User: The target is the pyocin activator protein PrtN from Pseudomonadota: MQDSFTQQIPILLSVRQFADKHSAFSQGSLRNLIFLSQNRNTSRGIIPGNGLDVALIRIGRKLLIDEAKFFQWIDEQQETGK

The starting design is an 87-residue minibinder: GEEELEELVEELEREDEGEDPEDAEWYILKRAGDSLQRFIDEADREGLSFEEIRRRAKRQSRRVQERFDDNFADMIDSYIRRFRARQ

Predicted complex (target, then binder):
Amino acid sequence: MQDSFTQQIPILLSVRQFADKHSAFSQGSLRNLIFLSQNRNTSRGIIPGNGLDVALIRIGRKLLIDEAKFFQWIDEQQETGK
Amino acid sequence: GEEELEELVEELEREDEGEDPEDAEWYILKRAGDSLQRFIDEADREGLSFEEIRRRAKRQSRRVQERFDDNFADMIDSYIRRFRARQ
Repeated sequence: MQDSFTQQIPILLSVRQFADKHSAFSQGSLRNLIFLSQNRNTSRGIIPGNGLDVALIRIGRKLLIDEAKFFQWIDEQQETGK
Repeated sequence: GEEELEELVEELEREDEGEDPEDAEWYILKRAGDSLQRFIDEADREGLSFEEIRRRAKRQSRRVQERFDDNFADMIDSYIRRFRARQ
């Protein structure tokens, strides 16, 4: 019996694969979001990341995007309506 | 500042011979971002205006951006806007 919840195996996509699959996001826009995902300790204090880091998986030098977590993050950034 | 980014470009050229292009993009994004952050912090401590910092950061990263034809200029603008907002 399949679990009664959502899909259990994450769909992991590179930046290029994600942009190819989801045309609303260019590779450049994804790289910008990823660049902003890290907390950065600066001379003026910590600039907090945008929260997307929870959807990013780093394996050695590879960077992969967890598709489900990415869209969950999108929902959290935007309110319903419009 | 610019010397560090030029060394990064040279290192990328050597590593691209044996790597998946997407792995090279991630590596460059990470290292260029770290280098850019250090440059902006130093320029701010030296008292440069944000306009001057923005101009120099964009010029300094031009070679990295030309390699990927993408958005390091946009990334610089996004970072500087957030950096300025900390005031």

Where do they meet?

Reply: The binder's second and fourth helices cover most of a site rich in positive charge, including target Arg31, Arg40, Arg44, Arg61 and Lys62. Target Phe35, Leu36 and Ile47 add a nonpolar patch. Every structure and outcome here comes from comparing computed predictions, with nothing measured.

User: The first step puts glycine in place of Asp23, which pairs with target Lys62, and leucine in place of Arg82, which hydrogen-bonds to the backbone of target Leu36 and Pro48. Is that beneficial?

Reply: No, it is predicted to be inconsequential, so the start remains the baseline. Leu82 rests against target Leu36 and Ile47. The Lys62 salt bridge disappears, as does binder Glu19's with target Arg61.

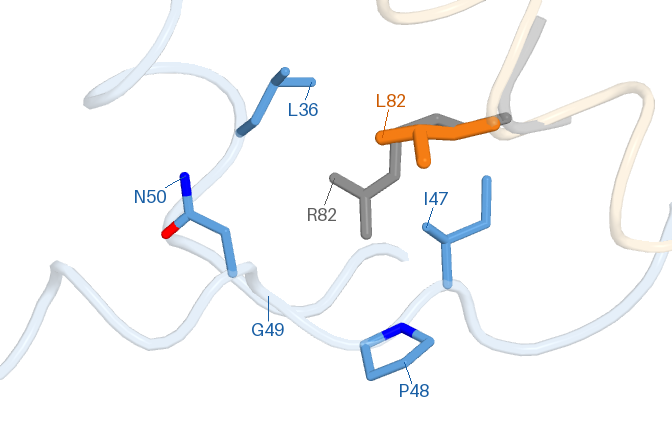
Leucine (orange) in place of Arg82 (gray), with target Leu36, Ile47 and Pro48 (blue). Only one of the repeated predictions is pictured each time, with dashes for its possible hydrogen bonds; a bond that most other predictions lack is treated as absent in the text.

User: Next come tyrosine in place of Phe83, which touches target Thr42, Arg44 and Ile47, and alanine in place of Arg86, which contacts target Ile46 and Ile47. The predicted consequence?

Reply: Improvement. Both swaps join the baseline. Tyr83 lies against target Thr42 and Ile47, while Ala86 only grazes Ile47. Neither can be credited separately.

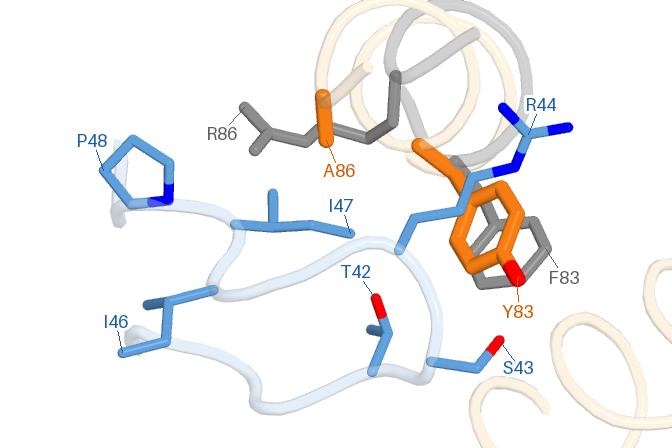
Tyrosine and alanine in place of Phe83 and Arg86, with target Thr42, Arg44 and Ile47.

User: Binder Asp16, in the first helix, has no lasting target contact. Is leucine in its place likely to reinforce the interaction?

Reply: Yes, reinforcement is predicted, and the swap is kept. Leu16 meets target Arg61, probably using the hydrocarbon stretch of that long side chain.

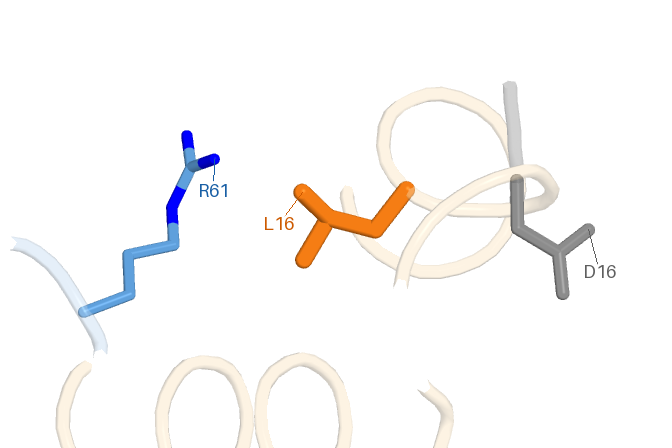
Leucine in place of Asp16, with target Arg61.

User: True or false: phenylalanine in place of Tyr79, which touches target Leu36 and Ile47 from the fourth helix, changes binding very little.

Reply: False; predicted binding deteriorates, so tyrosine stays. The ring now meets target Phe35 and Arg40, suggesting that the hydroxyl helps position it.

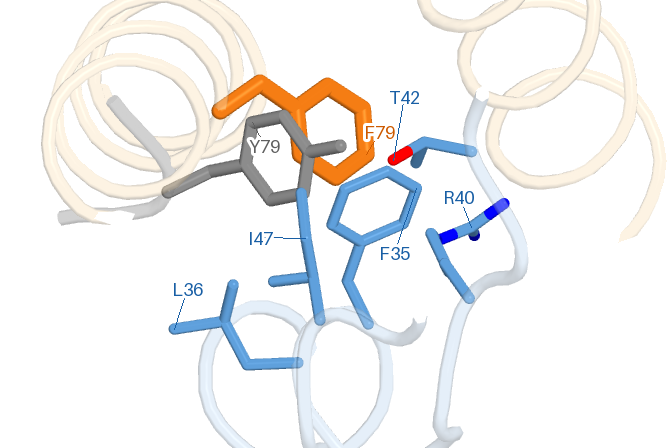
Phenylalanine in place of Tyr79, with target Phe35, Leu36, Arg40 and Ile47.

User: Does glutamine in place of Phe50, which leans on target Arg44 from the third helix, do anything at all?

Reply: Yes, it greatly weakens predicted binding and is dropped. Gln50 has no steady contact, and binder Trp26 and Asp70 let go of target Arg31. Those distant losses may contribute.

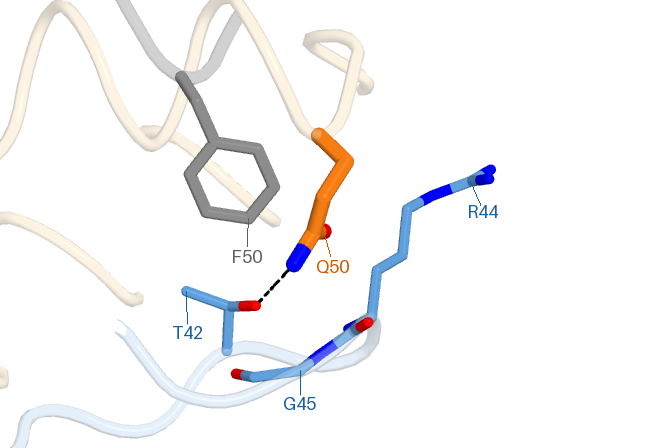
Glutamine in place of Phe50, with target Arg44.

User: Can leucine in place of Asp69, a loop residue with no stable target contact, be considered beneficial?

Reply: Yes, the predicted benefit is large, and this becomes the baseline. Leu69 only brushes target Arg31, but binder Ala24 and Glu25 gain contacts with target Arg61, so the effect may be indirect.

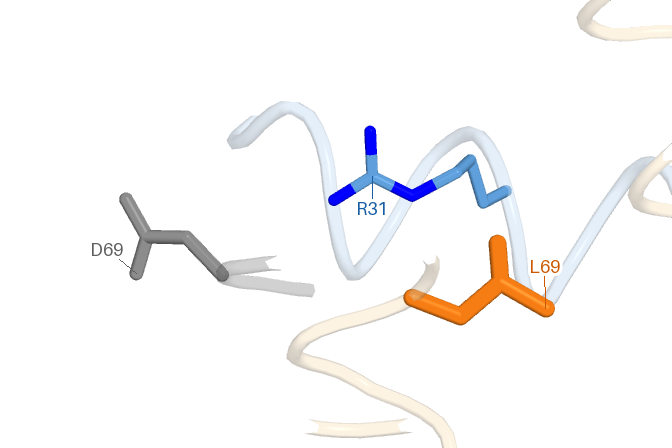
Leucine in place of Asp69, with target Arg31.

User: Give me a verdict on the expected effect of arginine in place of Gly33, which grazes target Phe35 and Arg40 from the second helix.

Reply: Decline. It is steep, so glycine stays. Arg33 hydrogen-bonds to target Phe35's backbone and to Gln38, but brings positive charge close to target Arg40. Repulsion and bulk probably outweigh the new bonds.

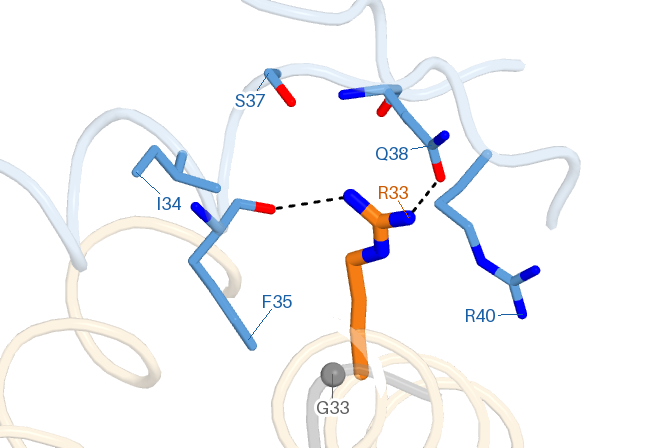
Arginine in place of Gly33, with target Phe35, Gln38 and Arg40.

User: Binder Asp41, in the same helix, touches target Thr42 and hydrogen-bonds to Ser43. Is glycine in its place likely to reinforce binding?

Reply: No, predicted binding is left as is, and so is the baseline. Gly41 holds no steady contact, suggesting those bonds are dispensable.

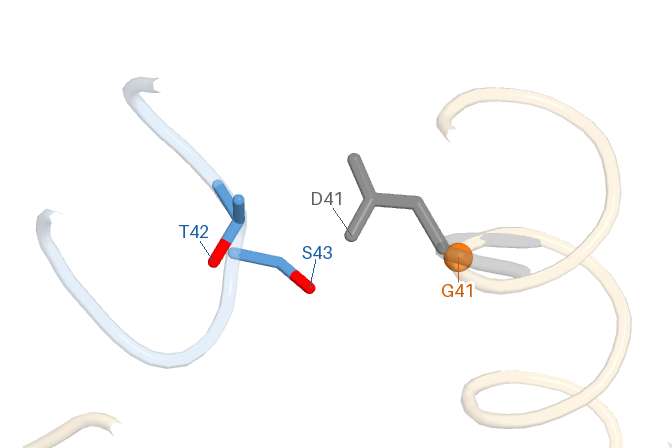
Glycine in place of Asp41, with target Thr42 and Ser43.

User: True or false: asparagine in place of Phe50, still against target Arg44, changes little.

Reply: True, as modelled, and the baseline stands. Asn50 loses the contact just as glutamine did, so that loss alone cannot explain the earlier decline. The baseline now includes Leu69 and may be more tolerant.

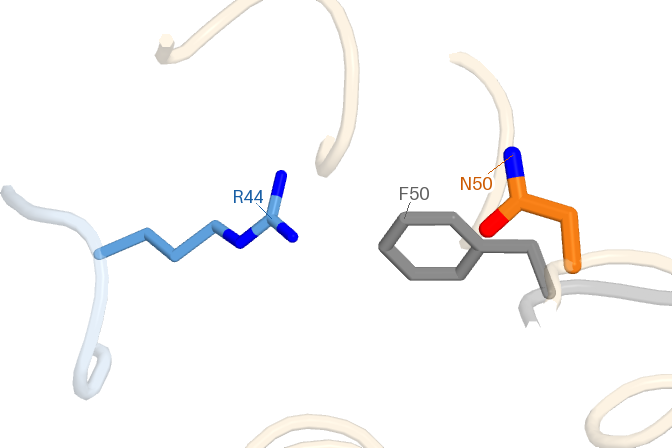
Asparagine in place of Phe50, with target Arg44.

User: Does glutamate in place of Asp34, the second helix's salt-bridge partner for target Arg40, affect binding?

Reply: Not really; it is predicted to be neutral and is not adopted. Glu34 hardly reaches that arginine, so the bridge seems nonessential.

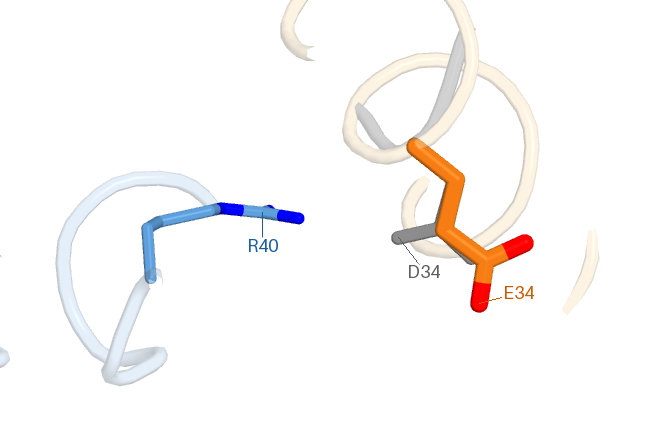
Glutamate in place of Asp34, with target Arg40.

User: Is serine in place of Asp41, beside target Thr42 and Ser43, beneficial?

Reply: No, the computed effect is negligible, and aspartate stays. Ser41 just skims target Ser43, again suggesting that little depends on these contacts.

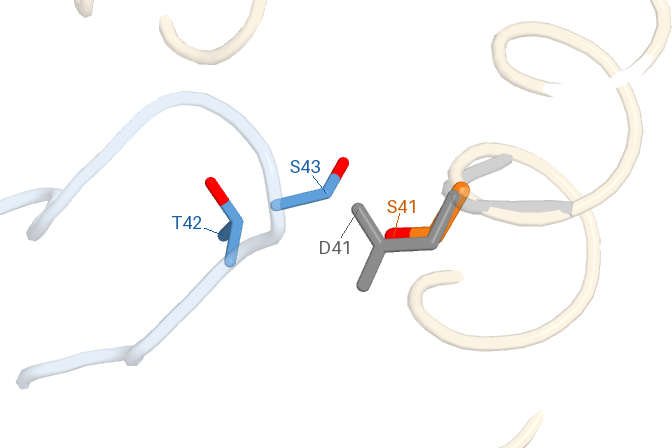
Serine in place of Asp41, with target Thr42 and Ser43.

User: What is predicted for aspartate in place of Leu16, which now only lightly touches target Arg61?

Reply: Decline. It is a large one, so leucine stays. Asp16 finds no steady partner. This agrees with the earlier step here, though so slight a contact does not explain the size.

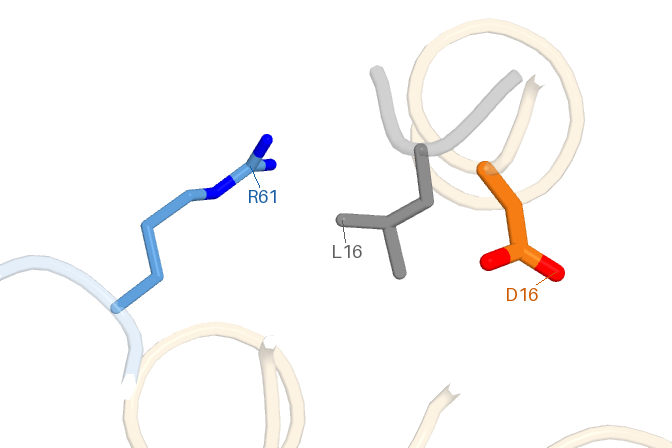
Aspartate in place of Leu16, with target Arg61.

User: Take glutamate in place of Asp41, which contacts target Thr42 and Ser43, with tyrosine in place of Arg82, which lies on target Leu36 and Ile47. Is reinforcement likely?

Reply: No, expected binding is about the same, and neither is kept. Both new side chains retain those partners, which may be why.

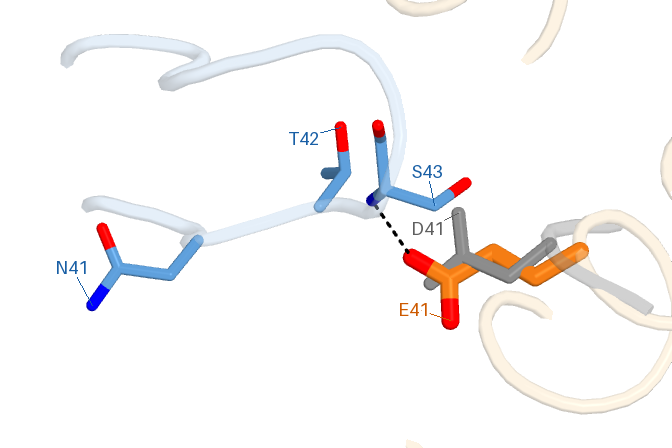
Glutamate in place of Asp41, with target Thr42 and Ser43.

User: True or false: leucine in place of Asp23, which pairs with target Lys62 from the second helix, makes little difference.

Reply: False; predicted binding deteriorates sharply, and aspartate stays. No reliable pose emerges to explain it. Glycine was tolerated in the first paired swap, so leucine's greasy bulk may matter more than the missing charge.

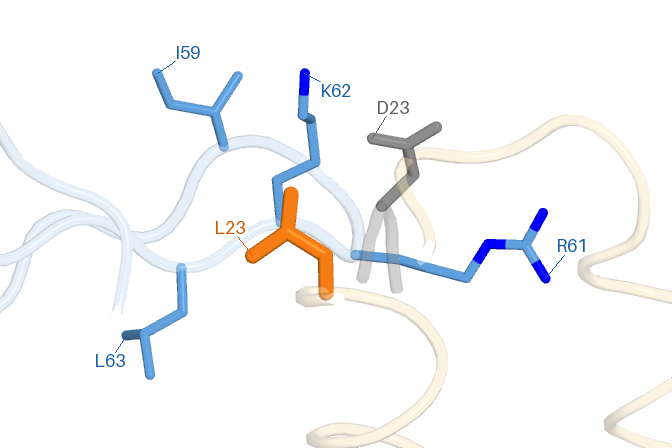
Leucine in place of Asp23, overlaid on the earlier pose, with target Arg61 and Lys62.

User: Does glutamine in place of Glu19, a loop residue salt-bridged to target Arg61, do anything?

Reply: Yes, it weakens modelled binding and is set aside. Gln19 scarcely meets that arginine, the pose shifts, and binder Asp34 and Gln37 lose their bonds to target Arg40. The charge may help seat this baseline, although the first step lost the bridge without evident cost.

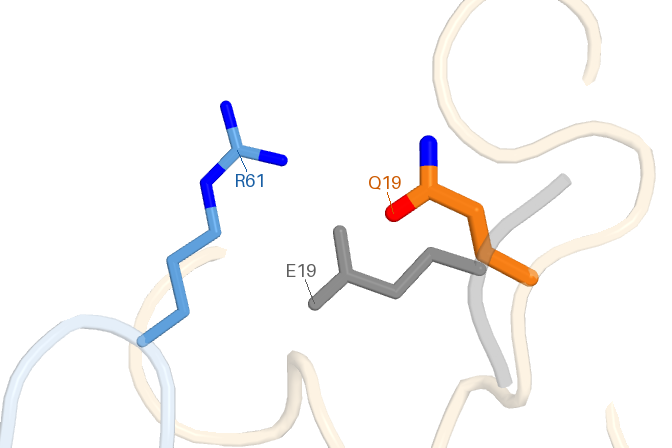
Glutamine in place of Glu19, with target Arg61.

User: Consider aspartate in place of Glu19, target Arg61's partner, plus proline in place of Asp41, by target Thr42 and Ser43. Is the pair beneficial?

Reply: No, it is predicted to be detrimental, and the baseline holds. Asp19 keeps the bridge, Pro41 only brushes target Ser43, and binder Phe50 leaves target Arg44. Proline may distort its helix, but this step does not isolate it.

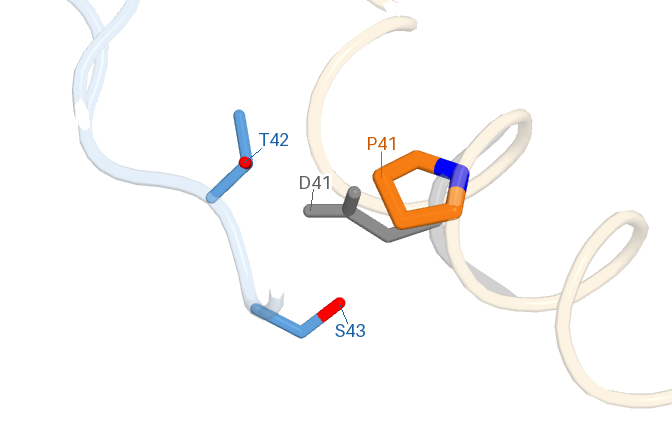
Proline in place of Asp41, with target Thr42 and Ser43.

User: What verdict gives the predicted effect of glutamate alone in place of Asp41, next to target Thr42 and Ser43?

Reply: None. The baseline is unchanged. Glu41 keeps both partners, and the matching result with binder Tyr82 suggests that swap is neutral too.

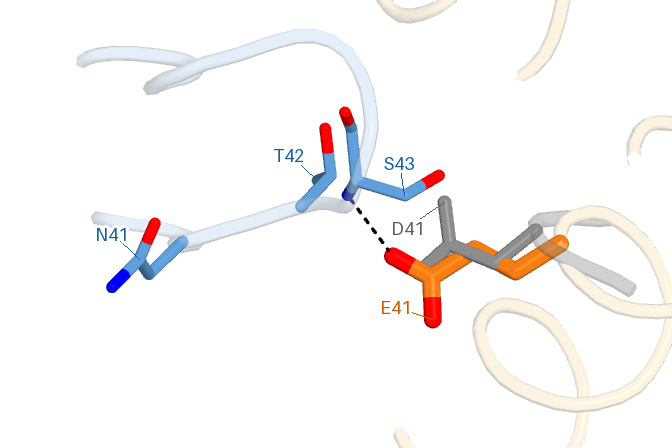
Glutamate in place of Asp41, with target Asn41, Thr42 and Ser43.

User: Binder Glu25, in the second helix, touches target Val15, pairs with Arg31 and shares a backbone hydrogen bond with Arg61. Is arginine in its place likely to reinforce binding?

Reply: No, predicted binding is severely undermined, so glutamate stays. The pose is too uncertain to read contacts from, but repulsion from target Arg31 is a plausible cause.

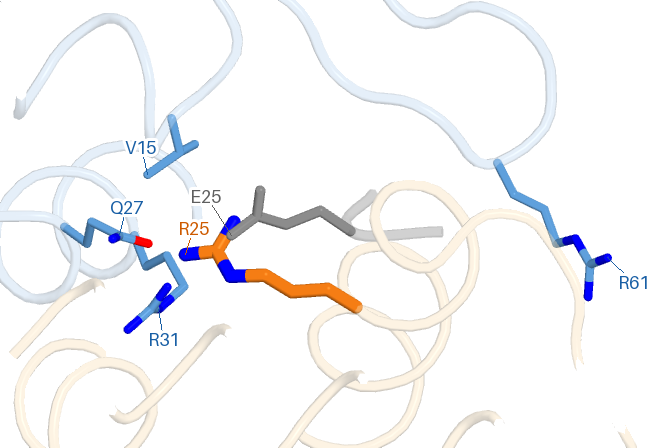
Arginine in place of Glu25, overlaid on the earlier pose, with target Val15, Arg31 and Arg61.

User: Which design ranks best overall?

Reply: The one carrying Leu16, Leu69, Tyr83 and Ala86, with a confidently modelled interface and far better predicted binding than the start: GEEELEELVEELERELEGEDPEDAEWYILKRAGDSLQRFIDEADREGLSFEEIRRRAKRQSRRVQERFLDNFADMIDSYIRRYRAAQ

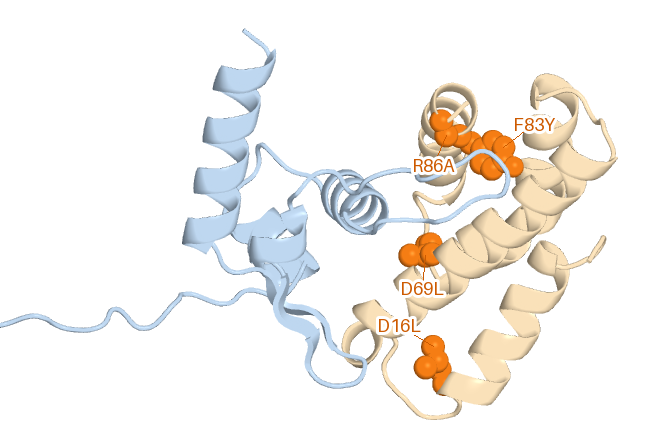
The final complex, with the target pale blue, the binder pale orange and changed side chains as orange spheres.

User: What does this target want from a binder?

Reply: The predictions favor acidic side chains facing its positive charges: binder Glu19, Asp23 and Glu25 opposite target Arg61, Lys62 and Arg31. More acid is not always better, since leucine is much preferred to aspartate at binder positions 16 and 69, where the acid has no steady partner.

They also favor aromatic packing, with binder Tyr79 against target Phe35, Arg40 and Ile47, and binder Tyr83, accompanied by Ala86, near target Arg44. Phenylalanine is the safer choice at binder position 50, while positions 34, 41 and 82 appear more forgiving.

On the binder, the predictions argue against arginine at 25 or 33, where it faces target arginines, against leucine at 23, and against removing Glu19's charge or Tyr79's hydroxyl. Less certainly, they also disfavor proline within the helix at 41.